The target is the FAD assembly factor SdhE from Acetobacter.

Target sequence: MQDNFTASSPSSSSSASGVAEDNLAARRRRLKFRANHRGTFETDILIGGFVEANADTMTAEELTDMENILEMPDPELTDWLFGRLPLPEEKATPMLRRMVEDSRIRRGG

Starting nanobody, numbered sequentially along the chain: QVQLVESGGGLVQAGGSLRLSCAASGNIPSKYIIGWYRQTPGSQRELVATIPAYGNTYAGNTNYVDSVKGRFTISGDNAKNTVYLQMSSLKPEDTAVYYCNLLFKSSETGGIESYWGQGTQVTVSS

Computed backbone of the complex, before any changes:
């Protein structure tokens, strides 16, 4: 059945990088969906806005960090992102620090 | 684009009151947050209070920083597209330029964007 290579199909070769990229693309789409459907205006803007602007350039490690951040309670996340409370060091991850700083810059103009 | 115009600032004695207004006009997003910020020379802008909005409706949970809780109230007037900051029991440390901000997620880029007013000075004398 593997007899039609006259069309030069890349799906029949070892396309592990293509599968990994498809998996990352699916993770990015799911991340955008989760970030934009958390149920408040603050989460839609602060979390959804950050993810929409940045998900397409996140590495696999950064995506994992962001996926874990979305498991945190939204009231705590929004307090940090809006600058109502400082980000505690014991909760900080590289991605969470980046989100807090980006939100400060975008709010600050 | 969106225009924000602050008004209501001035000079007031400690213990006094002022009401600031932020009138919004232009192509206002469907979902956004109006925030009041304040700034003293040499410092970054400090968040004061926020109110969420949908279209012309100011609804949902207001939030305040601890230093103004119980003294300041943020509210909106849907008919006027205007948000107010009622300031009471004013202290000299409340002296600052007060700015109105409209924060939203852009439908064009998906990212966080904001608009700022030009600010209104509040001076609280001891």
């Amino acid at each position: 059945m593997q007899d039609n290579f006259t069309a030069s199909s890349p799906s029949s070769s070892s396309s592990a990088s293509g599968v990994a990229e498809d998996n990352l693309a699916a993770r990015r789409r799911r991340l955008k969906f989760r970030a934009n459907h958390r149920g408040t205006f603050e989460t839609d803007i602060l979390i959804g806005g950050f993810v929409e602007a940045n998900a397409d350039t996140m590495t696999a490690e950064e995506l994992t960090d962001m996926e874990n951040i979305l498991e945190m309670p939204d009231p705590e996340l929004t307090d940090w992102l809006f600058g109502r409370l400082p980000l505690p060091e014991e909760k900080a991850t590289p991605m969470l620090r980046r989100m807090v700083e980006d939100s400060r810059i975008r709010r600050g103009g | 684009q969106v225009q924000l115009v602050e008004s209501g600032g001035g000079l007031v004695q400690a213990g006094g009151s002022l009401r600031l207004s932020c009138a919004a006009s232009g192509n206002i997003p469907s979902k956004y947050i109006i925030g009041w910020y304040r700034q003293t020379p040499g410092s970054q802008r400090e968040l004061v209070a926020t109110i969420p909005a949908y279209g012309n409706t100011y609804a949902g949970n207001t939030n305040y920083v601890d230093s103004v809780k119980g003294r300041f109230t943020i509210s909106g007037d849907n008919a006027k597209n205007t948000v107010y900051l009622q300031m009471s029991s004013l202290k000299p440390e409340d002296t600052a330029v007060y700015y109105c901000n409209l924060l939203f997620k852009s439908s064009e880029t998906g990212g966080i964007e904001s608009y700022w007013g030009q600010g209104t000075q509040v001076t609280v004398s001891s």

All structures and outcomes here are computed predictions, not measurements.

Problem: The first candidate edits binder Ile28 to Thr and Tyr54 to Thr. Ile28 has no lasting target contact, while Tyr54 rests against target Phe41. Does this compromise recognition?

Solution: No, predicted recognition improves, and this candidate becomes the template. Thr28 makes no stable contact and Thr54 only grazes Phe41. The aromatic ring at 54 seems dispensable, but the contacts do not explain the gain, and neither edit can be credited alone.

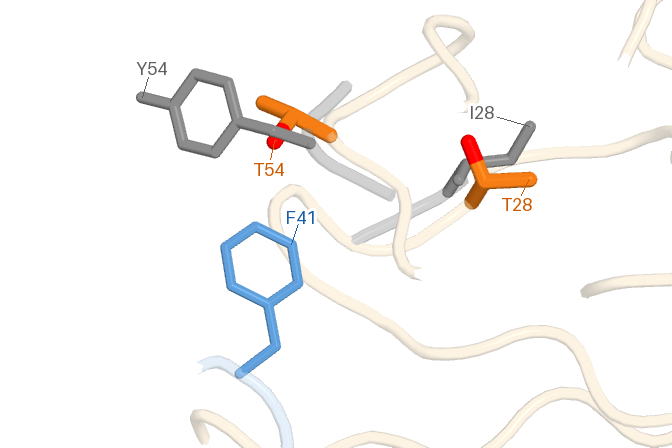
Ile28 to Thr and Tyr54 to Thr near target Phe41, with old side chains gray, new ones orange and target residues blue. Only one of the repeated predictions is pictured each time, with dashes for its possible hydrogen bonds; a bond that most other predictions lack is treated as absent in the text.

Problem: Binder Lys31 lies against target Phe41 and forms a salt bridge with Asp44, while binder Leu103 contacts target Ile45 and Phe82. Describe the change in predicted affinity from Lys31 to Ile with Leu103 to Tyr.

Solution: Predicted affinity falls sharply, so the template stays. The binder can no longer be placed reliably on the target. Losing the charge pair, crowding a hydrophobic patch with tyrosine, or both could be responsible.

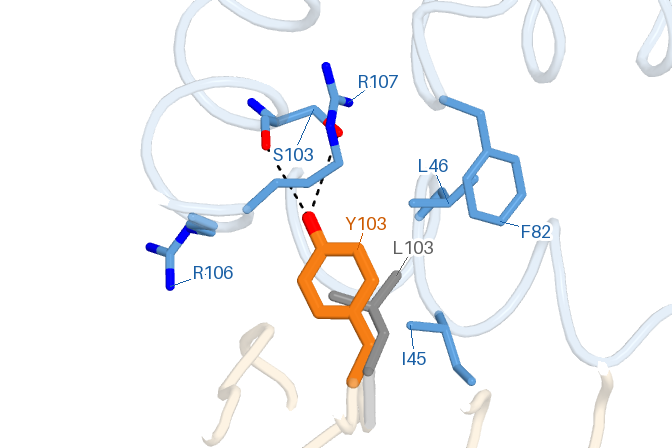
Leu103 to Tyr among target Ile45, Leu46, Phe82 and Arg107.

Problem: Binder Ser30, in CDR1, makes no stable target contact. Would the Ser30 to Asn candidate outcompete the template?

Solution: Plausibly not; they are predicted to be evenly matched, and the template stands. Asn30 also stays clear of the target, which probably makes this polar swap harmless.

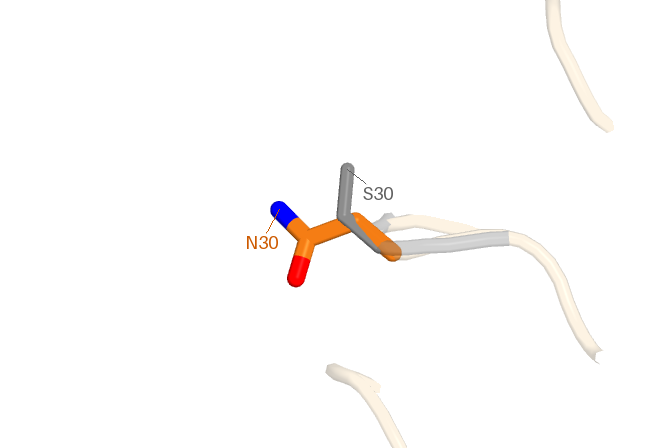
Ser30 to Asn, with no target residue close enough to show.

Problem: Binder Pro52, in CDR2, sits against target Phe41. What would you expect Pro52 to Asp to do to binding strength?

Solution: Probably strengthen it, according to the prediction, and Asp52 joins the template. It keeps the Phe41 contact, and binder Leu103 now reaches target Arg107. No salt bridge appears, so the benefit may come from how a short, polar side chain shapes the loop.

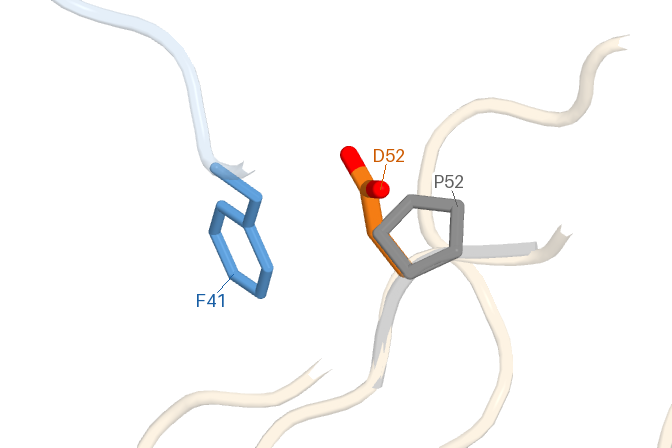
Pro52 to Asp beside target Phe41.

Problem: Binder Gly110, in CDR3, brushes target Gly48, Gly49 and Glu52. Will Gly110 to Asn let the binder engage more strongly?

Solution: No, about as strongly in the model, so the edit is left behind. Asn110 leans on target Glu52, but this apparently peripheral contact adds little.

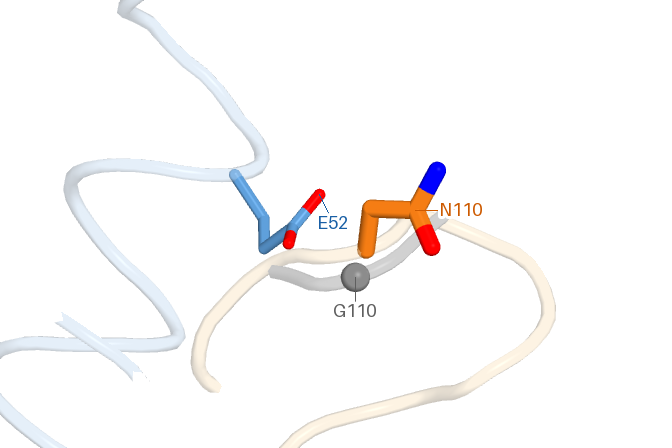
Gly110 to Asn beside target Glu52.

Problem: Binder Phe104, in CDR3, only skims target Ile45. Does Phe104 to Asn compromise recognition?

Solution: No, predicted recognition is unaffected, and the template is unchanged. Asn104 skims Ile45 too, and binder Tyr37 gains a hydrogen bond to target Arg107. The ring evidently contributes little to the interface.

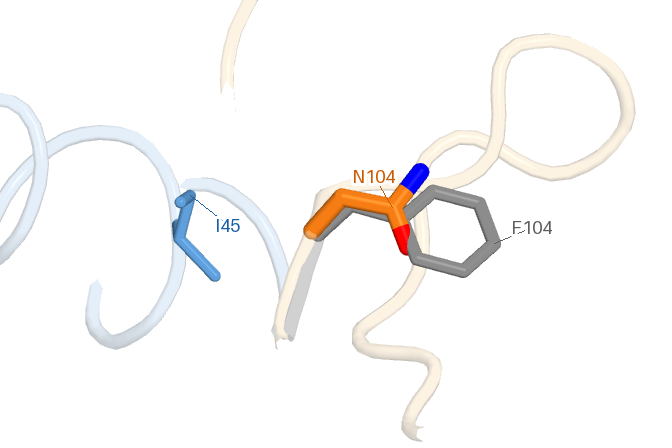
Phe104 to Asn near target Ile45.

Problem: Binder Thr50, in CDR2, contacts target Phe82, and binder Asn101, in CDR3, grazes target Arg107. Describe the change in predicted affinity from Thr50 to Ile with Asn101 to Gly.

Solution: Predicted affinity falls, and both edits are dropped. Ile50 touches target Glu42 as well as Phe82, while Gly101 makes no lasting contact. Binder Gln44 and Arg45 gain hydrogen bonds to Arg107, but binder Leu103 loses target Ile45, Phe82 and Arg107. The new polar contacts seem a poor trade for that packing.

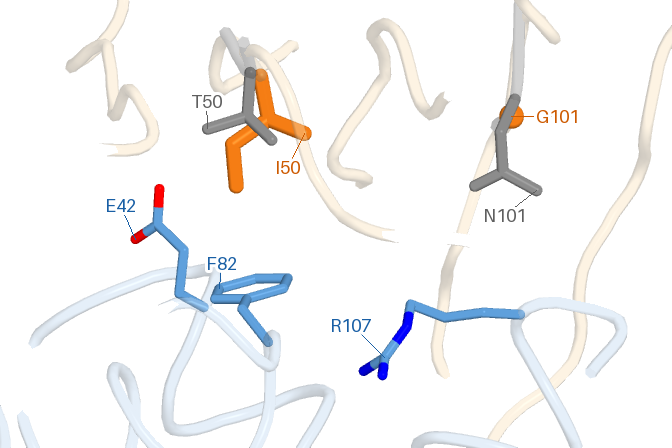
Thr50 to Ile and Asn101 to Gly with target Glu42, Phe82 and Arg107.

Problem: Binder Ile112, in CDR3, nestles against target Ile45, Leu46, Gly49 and Arg106. Would the Ile112 to Gln candidate outcompete the template?

Solution: Plausibly not; the prediction has them level, and Ile112 remains. Gln112 keeps all but the Gly49 contact and forms hydrogen bonds with target Ser103, the Leu46 backbone and, through its own backbone, Arg106. These may offset the cost of tucking a polar group into the site.

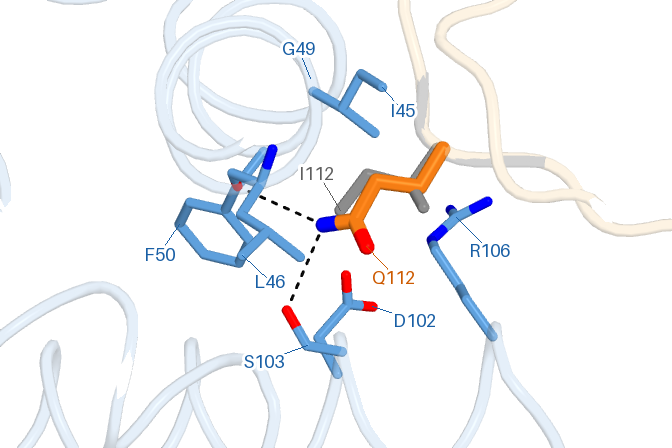
Ile112 to Gln among target Ile45, Leu46, Gly49, Ser103 and Arg106.

Problem: Binder Asp52 rests on target Phe41. What would you expect Asp52 to Tyr to do to binding strength?

Solution: Probably weaken it, the model indicates, so Asp52 stays. Tyr52 touches both Phe41 and target Glu42, yet the broader contact does not pay. A bulky ring may fit this part of CDR2 poorly.

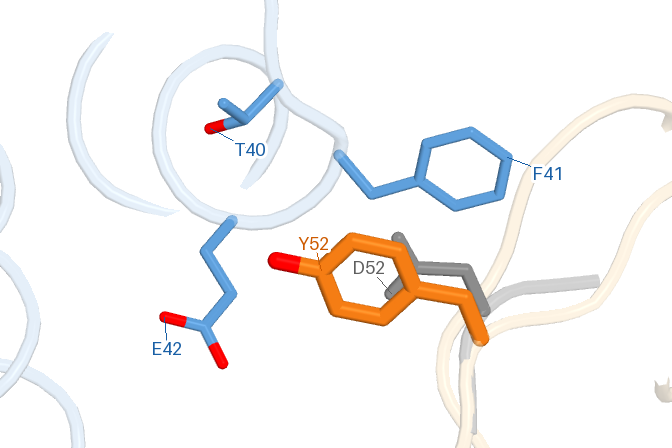
Asp52 to Tyr beside target Thr40, Phe41 and Glu42.

Problem: The next candidate edits the same Phe41 neighbor, binder Asp52 to Arg. Will it engage the target more strongly?

Solution: No, far less strongly by prediction, and it is set aside. Arg52 contacts target Phe41 and Glu42 and even forms a salt bridge with Glu42. The contacts do not explain the drop, though arginine may be too long for the position.

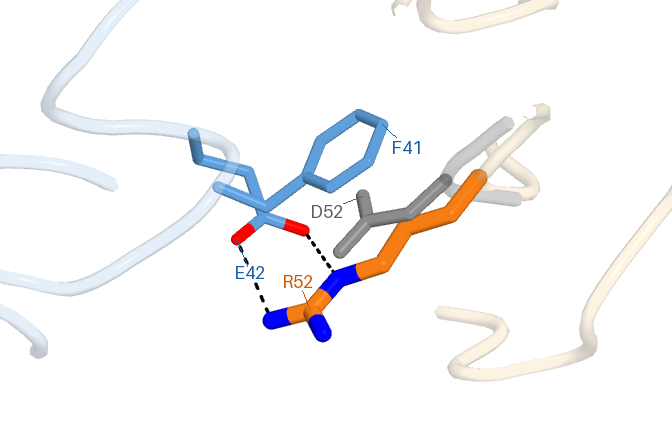
Asp52 to Arg beside target Phe41 and Glu42.

Problem: Binder Ile112 lies against target Ile45, Leu46, Gly49 and Arg106. Does Ile112 to Leu compromise recognition?

Solution: Yes, predicted recognition is compromised, and the template keeps isoleucine. Leu112 loses Gly49 but holds the other contacts, and binder Tyr37 gains a hydrogen bond to target Arg107. Glutamine also loses Gly49, without penalty, so leucine's branching may be the difficulty.

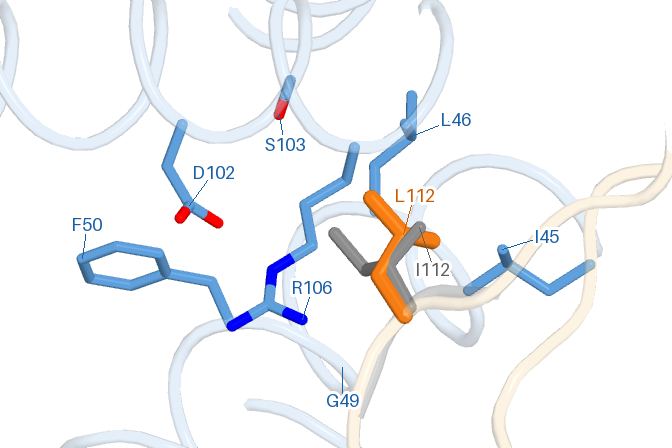
Ile112 to Leu among target Ile45, Leu46, Gly49 and Arg106.

Problem: Binder Ile33, in CDR1, spans target Phe41, Glu42, Ile45 and Phe82, while binder Asp52 touches Phe41. Describe the change in predicted affinity from Ile33 to Val with Asp52 to Thr.

Solution: Predicted affinity falls steeply, and neither edit is kept. Thr52 still meets Phe41 and binder Leu103 gains target Leu46, but Val33 retains only Phe82. Shortening this central side chain plausibly loosens the packing, although losing Asp52 may also matter.

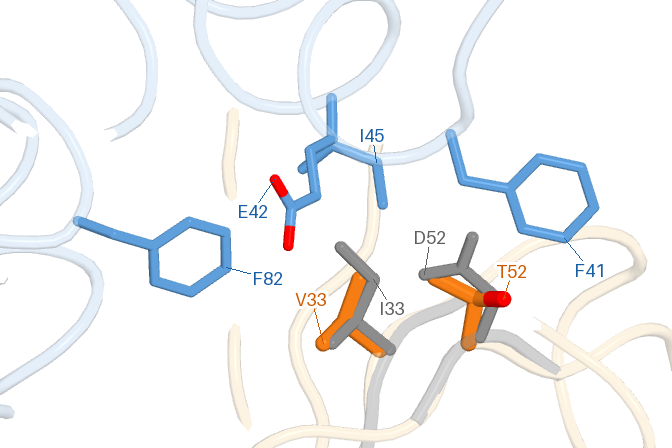
Ile33 to Val and Asp52 to Thr with target Phe41, Glu42, Ile45 and Phe82.

Problem: Binder Tyr32, in CDR1, brushes target Phe41 and Ile45, and binder Asp52 contacts Phe41. Would a candidate with Tyr32 to Trp and Asp52 to Glu outcompete the template?

Solution: No, it is predicted to lose by a wide margin, so the template stands. Trp32 remains marginal, and binder Leu47 loses target Phe82. Binder Glu52 keeps Phe41 but brings its negative charge close to target Glu42. Repulsion is a plausible cause, though the tryptophan cannot be excluded.

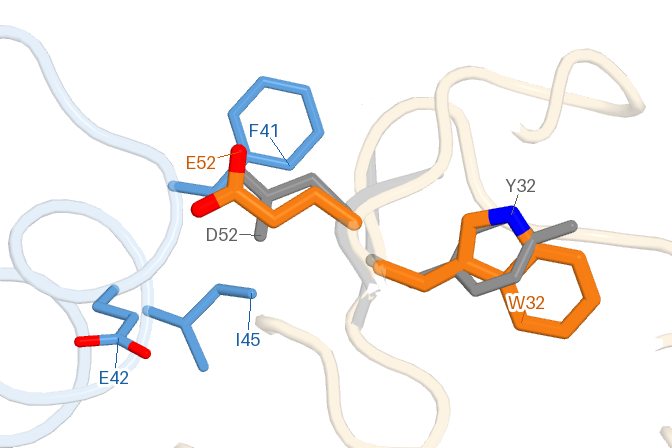
Tyr32 to Trp and Asp52 to Glu with target Phe41, Glu42 and Ile45.

Problem: Consider again binder Ile112, against target Ile45, Leu46, Gly49 and Arg106. What would you expect Ile112 to Ala to do to binding strength?

Solution: Probably nothing, going by the prediction, and Ile112 is retained. Ala112 touches only Arg106. Binder Leu103 picks up target Leu46, binder Val65 meets target Arg84, and binder Tyr37 gains a hydrogen bond to Arg107 as Trp116 loses its own. These adjustments may compensate, suggesting that bulk at 112 is optional.

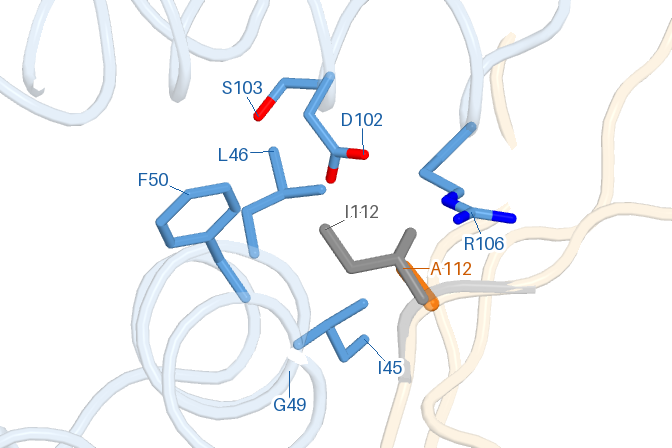
Ile112 to Ala among target Ile45, Leu46, Gly49 and Arg106.

Problem: Binder Gly111, in CDR3, lightly touches target Gly49 and Ala53. Will Gly111 to Asn let the binder engage more strongly?

Solution: No, modelled engagement is about as strong, and the edit is not adopted. Asn111 rests on target Arg106, and binder Ser114 gains a hydrogen bond to the target Arg107 backbone. As at 110, the loop seems to accommodate asparagine without profiting from it.

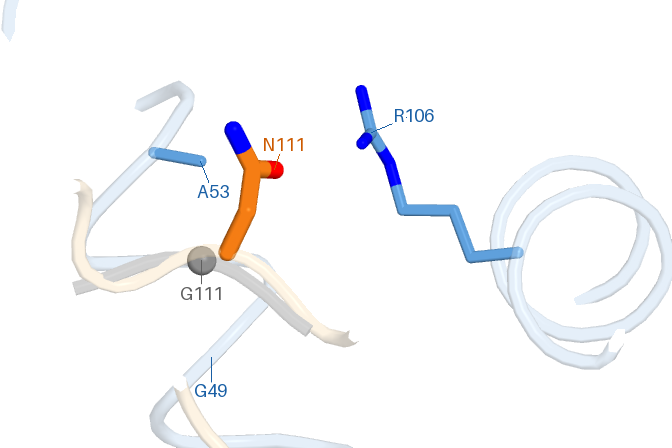
Gly111 to Asn near target Gly49, Ala53 and Arg106.

Problem: Binder Ser114, in CDR3, forms a hydrogen bond to the backbone of target Arg106. Does Ser114 to Asp compromise recognition?

Solution: No, predicted recognition improves, and Asp114 enters the template. It lies against Arg106 in place of the hydrogen bond. Binder Gln44, Val65 and Leu103 gain contacts with target Arg104, Arg84 and Leu46 respectively, while Leu103 leaves Arg107 and binder Trp116 loses its hydrogen bond there. An acid suits arginine-rich surroundings, but no salt bridge forms, so better seating may be the cause.

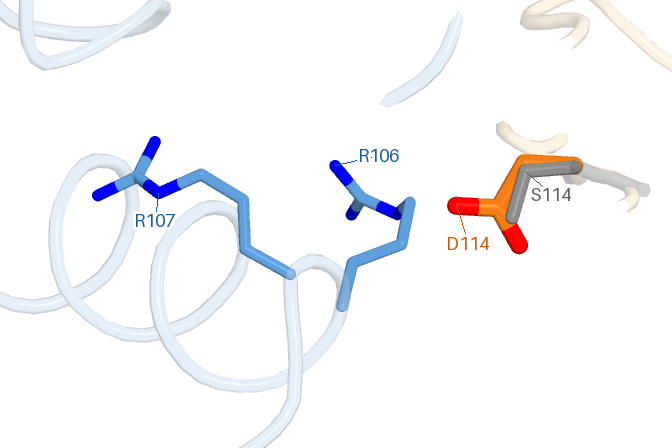
Ser114 to Asp beside target Arg106 and Arg107.

Problem: Binder Asp114 rests against target Arg106. Describe the change in predicted affinity from Asp114 to Asn.

Solution: Predicted affinity holds steady, and Asp114 stays. Asn114 makes the same contact with a similar shape but no charge, suggesting that shape matters more than charge here.

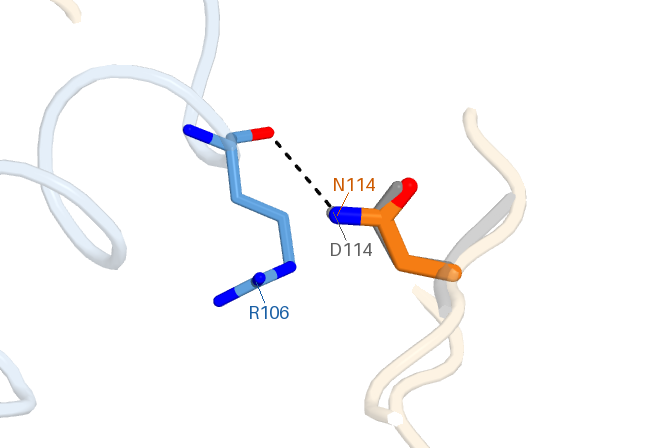
Asp114 to Asn beside target Arg106.

Problem: Binder Asp52 contacts target Phe41, and binder Gly111 skims target Gly49 and Ala53. Would a candidate with Asp52 to Val and Gly111 to Glu outcompete the template?

Solution: No, it is predicted to lose heavily, and both edits are discarded. Val52 keeps Phe41 and Glu111 leans on Ala53. However, binder Lys31 loses its salt bridge to target Asp44, binder Ile33 loses Phe41, and binder Val65 loses target Arg84. The disturbance near Phe41 hints at Val52, but the edits are not tested separately.

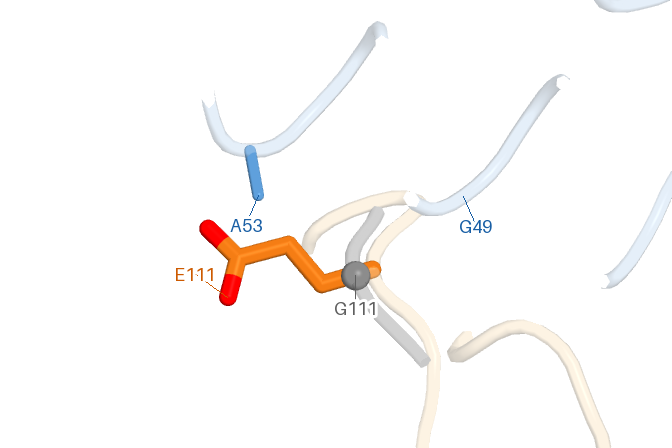
Gly111 to Glu near target Gly49 and Ala53.

Problem: Binder Leu103, in CDR3, fits against target Ile45, Leu46 and Phe82. What would you expect Leu103 to Phe to do to binding strength?

Solution: Probably weaken it greatly, the prediction says, so Leu103 remains. Phe103 keeps those partners, but binder Ile33 and Thr50 both lose Phe82. Binder Asn63 trades packing on target Arg84 for a hydrogen bond, and Asp114 gains a salt bridge to target Arg106, without rescuing the candidate. The larger ring likely wedges its neighbors away from Phe82.

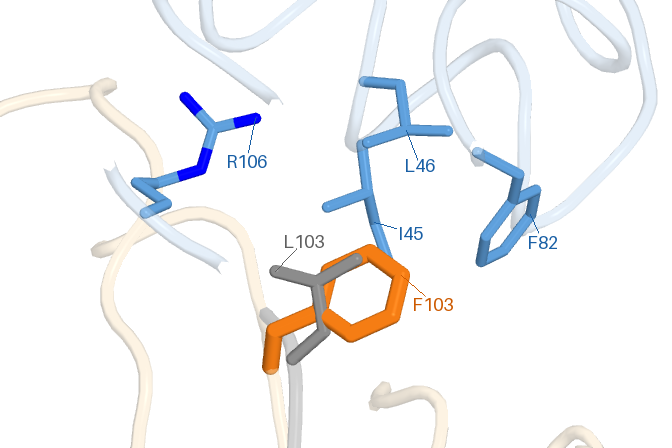
Leu103 to Phe among target Ile45, Leu46, Phe82 and Arg106.

The best design carries Ile28 to Thr, Pro52 to Asp, Tyr54 to Thr and Ser114 to Asp. It is predicted to bind far better than the starting nanobody, with a confidently modelled interface.

Final sequence: QVQLVESGGGLVQAGGSLRLSCAASGNTPSKYIIGWYRQTPGSQRELVATIDATGNTYAGNTNYVDSVKGRFTISGDNAKNTVYLQMSSLKPEDTAVYYCNLLFKSSETGGIEDYWGQGTQVTVSS

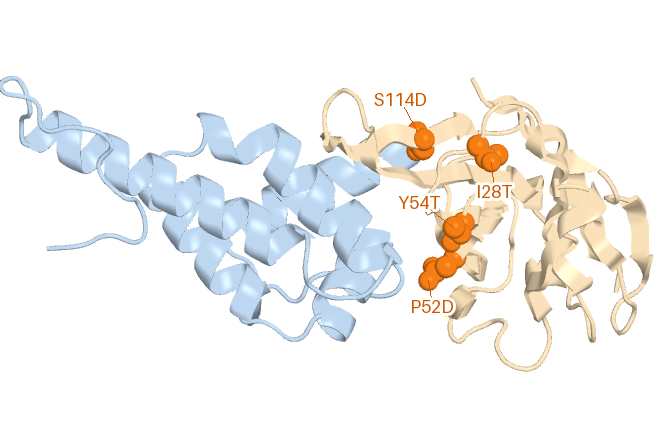
The final complex, with the target pale blue, the binder pale orange and side chains that differ from the start as orange spheres.

The predictions favor a binder that covers the hydrophobic surface of target Phe41, Ile45, Leu46 and Phe82 with aliphatic side chains, Ile33 and Leu103, supported by Leu47 and Thr50. Around this core, binder Lys31 pairs with target Asp44, binder Lys105 hydrogen-bonds to target Asn36, and binder Tyr37, Arg45 and Trp116 meet target Arg107. Aspartate is the best residue tried at binder position 52, and aspartate or asparagine suits 114, against target Arg106. Binder position 112 accepts isoleucine, glutamine or alanine, while 30, 104, 110 and 111 tolerate asparagine.

The predictions disfavor an aromatic ring at 103, long or bulky residues at 52, and leucine at 112. Paired edits also suggest caution about shortening Ile33 or replacing Lys31. On this target, extra hydrogen bonds and salt bridges do not appear to repay disturbed hydrophobic packing.